The target was an acyl carrier protein from Pseudomonas, one of a family of small, acidic helical proteins that carry acyl chains on a prosthetic group attached to a conserved serine. The binder was a helical miniprotein of 88 residues. Everything reported here, structures and binding effects alike, was computed; nothing was measured.

Target sequence: MLTQTCPTFSAGELSRWLATRIADYVNLPLDAIEPDVPLSEYGLDSVYALTLVGEVGTHLGMAVDPTVIWDFPTLRTLAQALASNAGSC

Starting design of the binder: SLSFLKVDEREVLRALEILKGTMEGMRVEAIVVLAKAWHATDSPEEKARLRRVLRHHARKGREMARGMSPEVRRIVLNLIREVDRVIQ

This is the structural model for those sequences.
Amino acid sequence: MLTQTCPTFSAGELSRWLATRIADYVNLPLDAIEPDVPLSEYGLDSVYALTLVGEVGTHLGMAVDPTVIWDFPTLRTLAQALASNAGSC
Amino acid sequence: SLSFLKVDEREVLRALEILKGTMEGMRVEAIVVLAKAWHATDSPEEKARLRRVLRHHARKGREMARGMSPEVRRIVLNLIREVDRVIQ
Repeated sequence: MLTQTCPTFSAGELSRWLATRIADYVNLPLDAIEPDVPLSEYGLDSVYALTLVGEVGTHLGMAVDPTVIWDFPTLRTLAQALASNAGSC
Repeated sequence: SLSFLKVDEREVLRALEILKGTMEGMRVEAIVVLAKAWHATDSPEEKARLRRVLRHHARKGREMARGMSPEVRRIVLNLIREVDRVIQ
């Protein structure tokens, strides 16, 4: 019998994971990463943003649209969008 | 290097500095990075994938440019036009 293993993550789990990655990259405390602040305001550059998309794809075990951070530019909207895609598995 | 695009690289860098800290700046920088990747790869599949991503960013970039100062808007729109030209 095939075992279907599809990593699933809630929006809350993804938000915490993303916040941890971003806080570490920009050298801020985790609680400084707020849900409705555009991510550009933390000083992310596009190289890191594109890299983060790849890391998200690896973390979720799925292909991720490389524009997703720009389409959903806050922690809340990005996490919600990613959770919706992962739930489709 | 942006030599494969007919743009003034110094102007592009100045626009990026002016847009620093904004989602608009991150998008312009992403367009540059993705265009360089498109130019560098020999894989037709990768070129096709990068072209689709670049078209998305080009479309959104033209929309966001409406809110830029006239100088920055001119630079960004010219960059986007050149990227569209080469990836076609």

The site on the target mixed three kinds of surface. Its greasy part comprised Leu39, Leu44, Val47, Ala49, Leu50, Ile69, Trp70 and the prolines Pro38, Pro66 and Pro73. Ser40, Ser46 and Thr67 added small polar groups, and Glu41, Asp45, Asp65 and Asp71 supplied negative charge. The binder met this surface with its second and third helices and the loop before the second. In the starting model, binder Gly21 and Met23 made backbone hydrogen bonds to target Ser40, Met23 and Met26 lay against Ser40 and Trp70, and Glu29 hydrogen-bonded to the backbone of Ser46. Arg27 and Ala30 also met Trp70, Leu34 met Leu50, and Val53 and His57 reached Pro66 and Thr67 from the third helix.

The first round was His57→Phe, on the binder's third helix. The histidine had rested against target Thr67 and Trp70. Predicted binding was greatly improved, and Phe57 was carried forward. The new ring kept both neighbors and added Leu50 and Pro66, while the adjacent His56 gained a hydrogen bond to Thr67. A likely reason is that phenylalanine, less polar than histidine, is better suited to this largely greasy pocket.

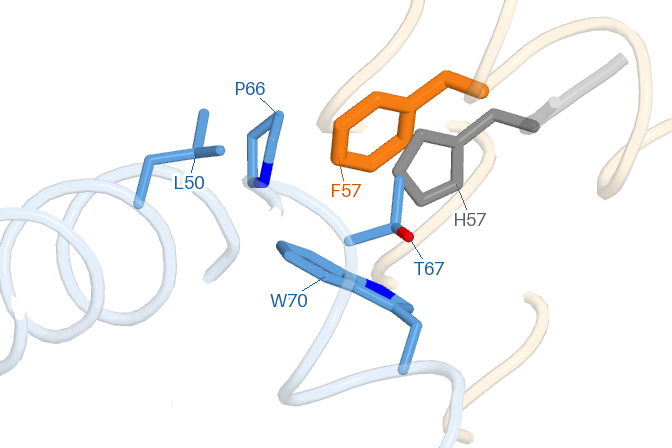
His57→Phe on the binder, with the old side chain in gray, the new one in orange, and target residues Leu50, Pro66, Thr67 and Trp70 in blue. These views use one predicted model apiece and draw its polar contacts as dashes; the discussion ignores those that don't recur across predictions.

The next round paired two swaps on the second helix, Glu29→Gln/Leu34→Val. Glu29 had hydrogen-bonded to Ser46 and its backbone, and Leu34 had sat against Leu50. The pair was predicted to be severely damaging, and the best design so far stayed as it was. Gln29 kept the hydrogen bonds, but the shorter Val34 hardly reached Leu50, and Phe57 lost its contact with Pro66. The smaller side chain at 34 may have contributed, as may the lost charge at 29; the pair cannot separate them.

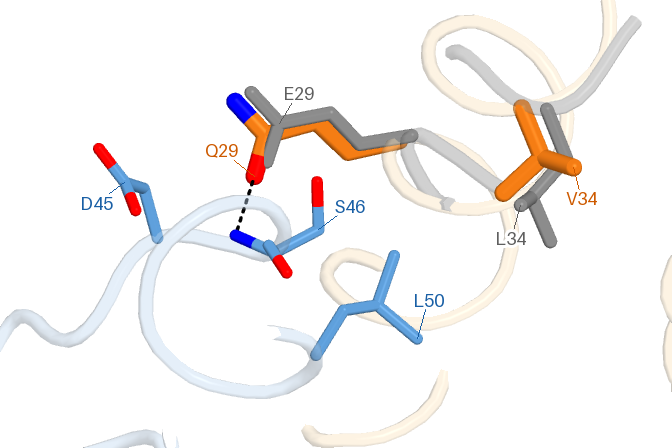
Glu29→Gln and Leu34→Val on the binder, near target residues Asp45, Ser46 and Leu50.

Val12→Ile/His56→Arg came next. Val12, on the first helix, had no steady contact with the target, whereas His56 had hydrogen-bonded to Asp65 and Thr67. Computed binding went up clearly, and both swaps were carried forward. Ile12 still touched nothing on the target, while Arg56 formed a salt bridge with Asp65. Arginine's positive charge opposite an aspartate is a plausible source of the gain, though the two swaps were never tested apart.

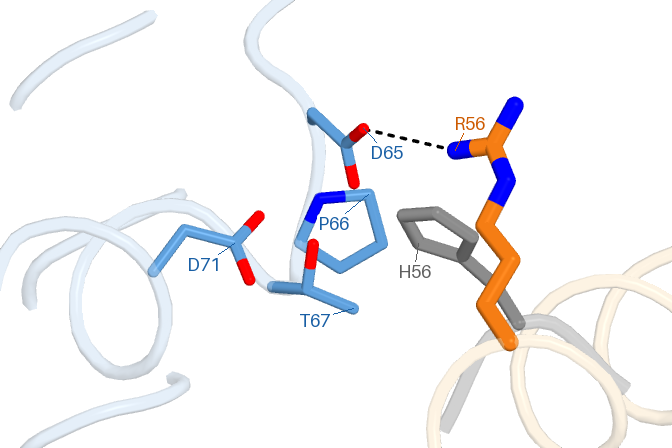
His56→Arg on the binder, near target residues Asp65, Pro66, Thr67 and Asp71.

Arg27→Leu followed, on the second helix, where the arginine had lain against Trp70. By the model, the new design was clearly more likely to bind, so Leu27 joined the best design so far. It still lay against Trp70; Met23 gained a backbone hydrogen bond to that residue, and Lys60 now touched both Thr67 and Trp70. The probable advantage is that an uncharged, greasy side chain suits the tryptophan's broad nonpolar surface.

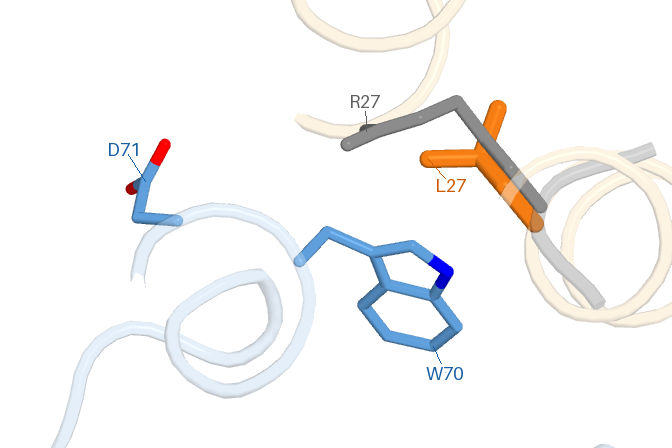
Arg27→Leu on the binder, near target residues Trp70 and Asp71.

The following round was Met23→Gln/Leu27→Phe. Met23 had packed against Ser40, Ile69, Trp70 and Pro73, besides its backbone hydrogen bonds to Ser40 and Trp70; Leu27 had covered Trp70. Predicted affinity decreased sharply, and neither swap was kept. Gln23 gained side-chain hydrogen bonds to Ser40 but lost Ile69, and Phe27 stayed on Trp70. Placing a polar amide in a mostly greasy spot may have cost more than the new hydrogen bonds returned, although this pair alone could not assign the blame.

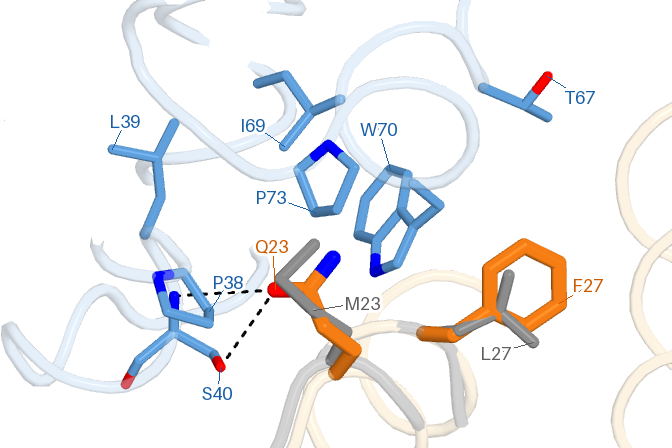
Met23→Gln and Leu27→Phe on the binder, near target residues Pro38, Leu39, Ser40, Thr67, Ile69, Trp70 and Pro73.

Glu29→Leu was then tried by itself, replacing the acid that hydrogen-bonded to the backbone of Ser46. The swap was predicted to be severely damaging and was dropped. The model gave no trustworthy placement for the variant, so its contacts could not be read. Leucine has neither the charge nor the hydrogen-bonding ability of glutamate, which may be why it failed here.

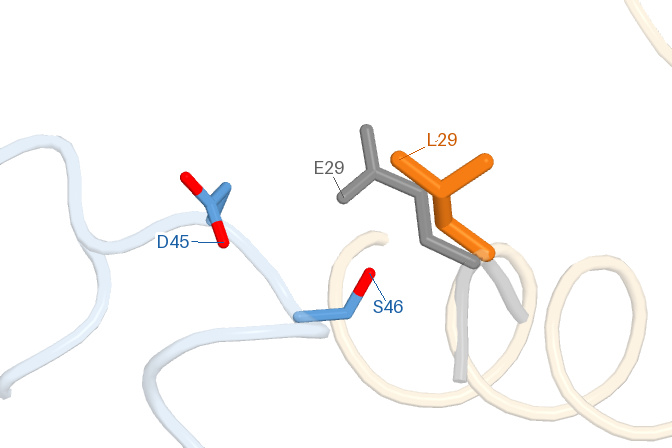
Glu29→Leu on the binder, near target residues Asp45 and Ser46.

Met23→Asp returned to the residue lying against Ser40, Ile69, Trp70 and Pro73. Computed binding went down steeply, leaving the best design so far unchanged. Asp23 hydrogen-bonded to Ser40 and kept its backbone hydrogen bond to Trp70, but the packing was gone, and so was Gly21's backbone hydrogen bond to Ser40. A short, charged side chain probably cannot replace methionine's greasy bulk here.

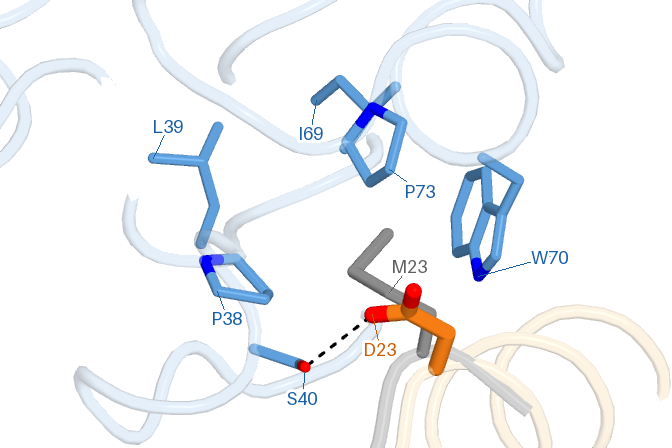
Met23→Asp on the binder, near target residues Pro38, Leu39, Ser40, Ile69, Trp70 and Pro73.

Met26→Trp was next, one turn along the same helix, where the methionine had touched Ser40 and Trp70. By the model, the variant was much less likely to bind, and Met26 stayed. Yet Trp26 reached much more of the target, including Leu44, Asp45, Ala49 and Ile69, and its side chain hydrogen-bonded to the backbone of Leu44 and Asp45. Elsewhere, Val33 lost Val47, and binder Glu63 came near Asp71, which has the same charge. The larger side chain may have disturbed its surroundings, but the contacts do not settle the matter.

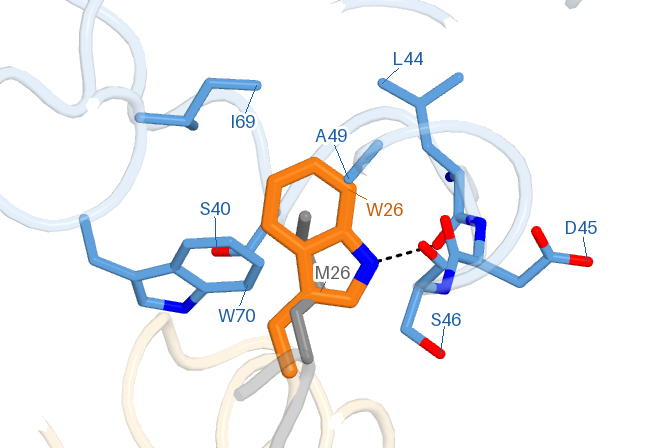
Met26→Trp on the binder, near target residues Ser40, Leu44, Asp45, Ser46, Ala49, Ile69 and Trp70.

Ala40→Arg changed a residue near the end of the second helix that had no steady contact with the target. Predicted binding was essentially unchanged, and the swap was not carried forward. Arg40 found no steady partner either, which fits the flat result. Glu29's hydrogen bond to Ser46 disappeared from the model, with no predicted penalty.

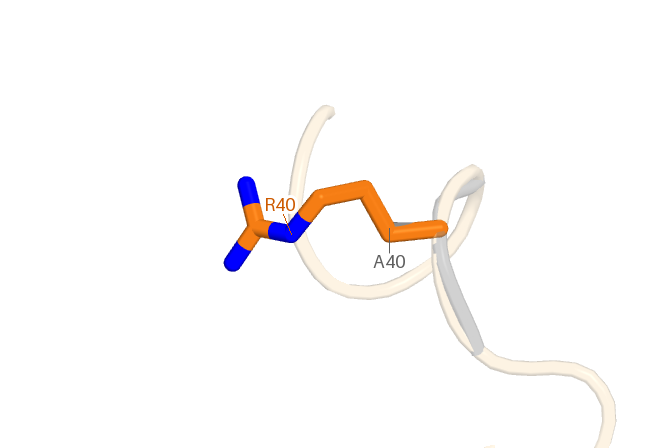
Ala40→Arg on the binder, at a position with no target residue close enough to be drawn.

Glu29→Pro/Leu34→Phe altered the acid beside Ser46 and the leucine against Leu50 together. The pair was predicted to be severely damaging and was set aside. No dependable pose emerged, so the new contacts are unknown. Proline generally disrupts the middle of a helix, a likely contributor, but the part played by Phe34 remains unresolved.

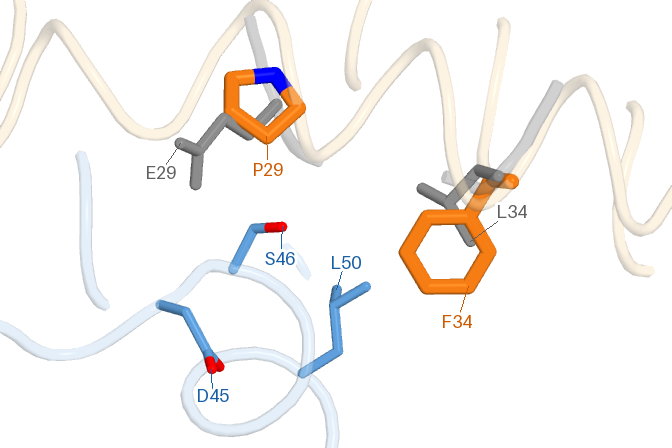
Glu29→Pro and Leu34→Phe on the binder, laid onto the earlier design's pose near target residues Asp45, Ser46 and Leu50.

In Gly21→Arg/Met23→Phe, the glycine had offered a backbone hydrogen bond to Ser40, and the methionine had its usual place against Ser40, Ile69, Trp70 and Pro73. Predicted affinity decreased greatly, and both original residues remained. Arg21 kept the backbone hydrogen bond and added a side-chain one to the backbone of Glu41. Phe23 held its packing and extended it to Pro38 and Leu39, but lost its backbone hydrogen bond to Ser40. These largely richer contacts do not explain so large a drop, and the pair leaves its source open.

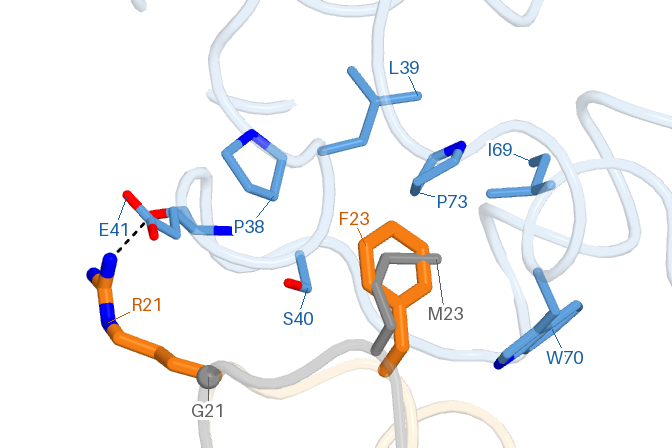
Gly21→Arg and Met23→Phe on the binder, near target residues Pro38, Leu39, Ser40, Glu41, Ile69, Trp70 and Pro73.

Glu29→Trp/Leu34→Tyr again changed the residues facing Ser46 and Leu50. Predicted binding was greatly reduced, and the best design so far stood. Trp29 made only slight contact with Asp45 and Ser46, Tyr34 still rested on Leu50, and Lys60 lost Thr67. A bulky, uncharged ring seems a poor stand-in for the glutamate, though Tyr34 could share the responsibility.

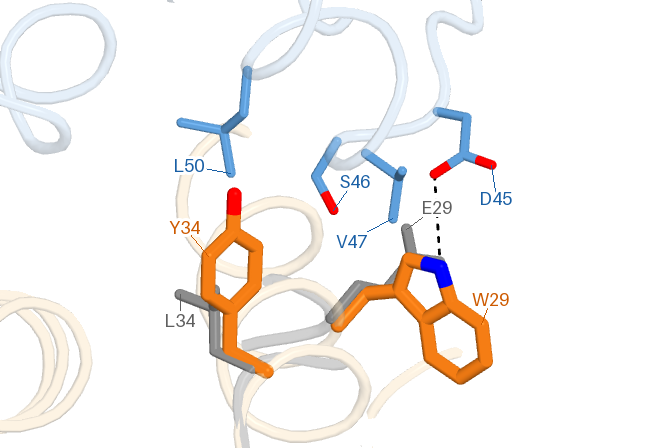
Glu29→Trp and Leu34→Tyr on the binder, near target residues Asp45, Ser46, Val47 and Leu50.

Leu27→Pro tested the residue covering Trp70. It was predicted to be severely damaging, and Leu27 was retained. The model gave no reliable pose. Since proline is also nonpolar, the likelier problem is its poor fit within a helix rather than any change in polarity.

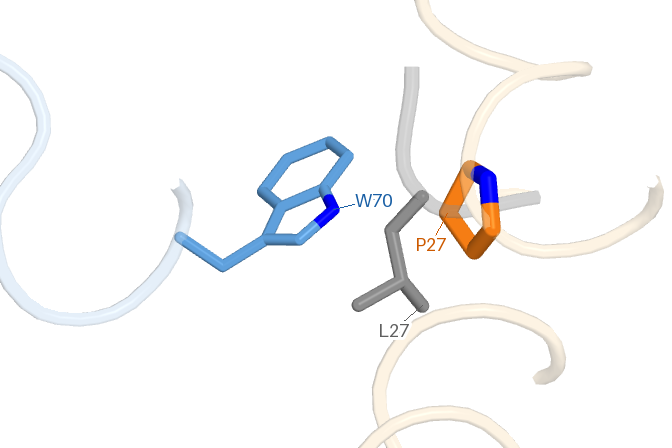
Leu27→Pro on the binder, near target residue Trp70.

Ala30→Phe enlarged a small side chain that had touched Trp70. Computed binding fell heavily, and the alanine stayed. Phe30 reached Ser46 and Leu50 as well as Trp70, but Leu34 and Phe57 both lost Leu50, and Lys60 lost Thr67. The ring was probably too large for this place and took over space its neighbors had used.

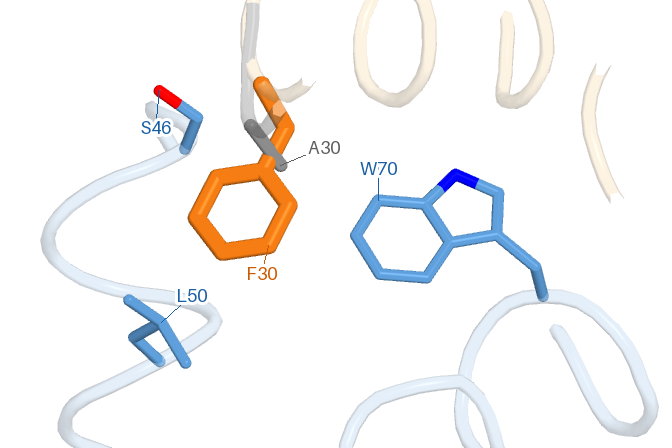
Ala30→Phe on the binder, near target residues Ser46, Leu50 and Trp70.

Pro44→Glu altered the start of the third helix, where the proline had no steady contact with the target. The swap was predicted to be tolerated, with no real change in binding, and was not carried forward. Glu44 remained without a steady contact, consistent with that result.

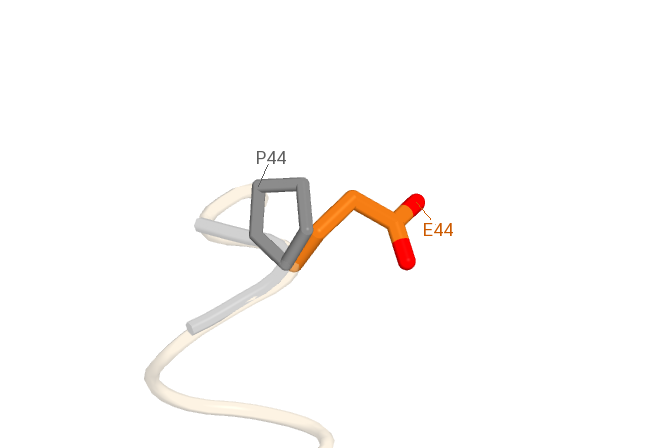
Pro44→Glu on the binder, at a position with no target residue close enough to be drawn.

Leu27→Phe/Val33→Ala combined the residue on Trp70 with one that had rested against Val47. Predicted binding was about the same, so the best design so far was kept. Phe27 still covered Trp70, while Ala33 only grazed Ser46. Met23 gained Leu39, Met26 gained Ser46 and Ala49, and Glu29 lost its hydrogen bond. Phenylalanine is also greasy, which may be why it served at 27, though a gain there could have hidden a loss at 33.

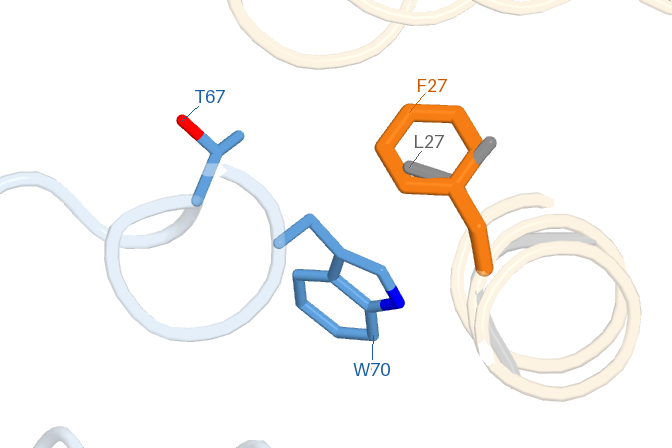
Leu27→Phe on the binder, near target residues Thr67 and Trp70.

The overall best was therefore the design reached with Arg27→Leu, which also carried His57→Phe, Val12→Ile and His56→Arg. Its predicted binding was far better than the starting design's, and its modelled interface was confident.

Final design: SLSFLKVDEREILRALEILKGTMEGMLVEAIVVLAKAWHATDSPEEKARLRRVLRRFARKGREMARGMSPEVRRIVLNLIREVDRVIQ

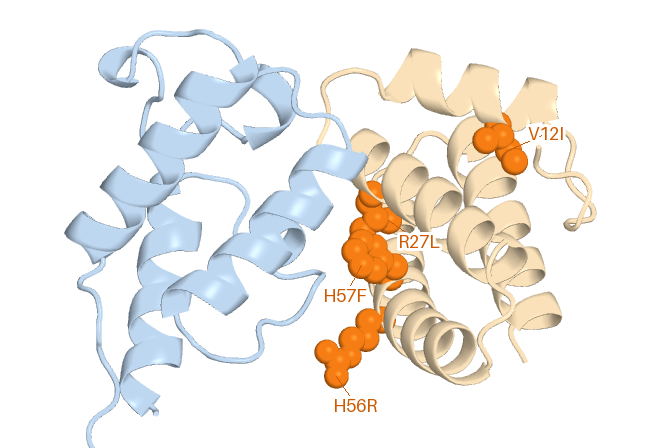
The whole final complex, with the target in pale blue, the binder in pale orange, and the side chains that differ from the start (Ile12, Leu27, Arg56 and Phe57) as orange spheres.

What this target wants from a binder, as far as the predictions go, is a greasy surface centered on Trp70, with charge placed carefully around it. Position 57 favored an aromatic, nonpolar side chain among Leu50, Pro66, Thr67 and Trp70. Position 27 favored leucine over arginine, and phenylalanine appeared acceptable when paired with Val33→Ala; proline was ruled out by the model. At 23, methionine was the safest choice: aspartate failed alone, while glutamine and phenylalanine failed only in pairs.

Size mattered too. The predictions favored keeping methionine at 26 and alanine at 30, since larger aromatic rings at either place were costly despite touching more of the target. More contact was not, by itself, a sign of better predicted binding.

Position 29 favored glutamate. Leucine failed there alone, and glutamine, proline and tryptophan failed alongside changes at 34. The hydrogen bond to Ser46 cannot be the whole explanation: glutamine kept it in a losing pair, and it vanished in two variants whose predicted binding held steady. Leucine at 34 is likewise the cautious choice, though no swap there was tested alone. Arginine at 56 is a reasonable partner for Asp65, with the caveat that it arrived together with Ile12. Positions 40 and 44, away from the target, tolerated charged residues but offered no predicted gain, so the contacting positions are the better place for further effort.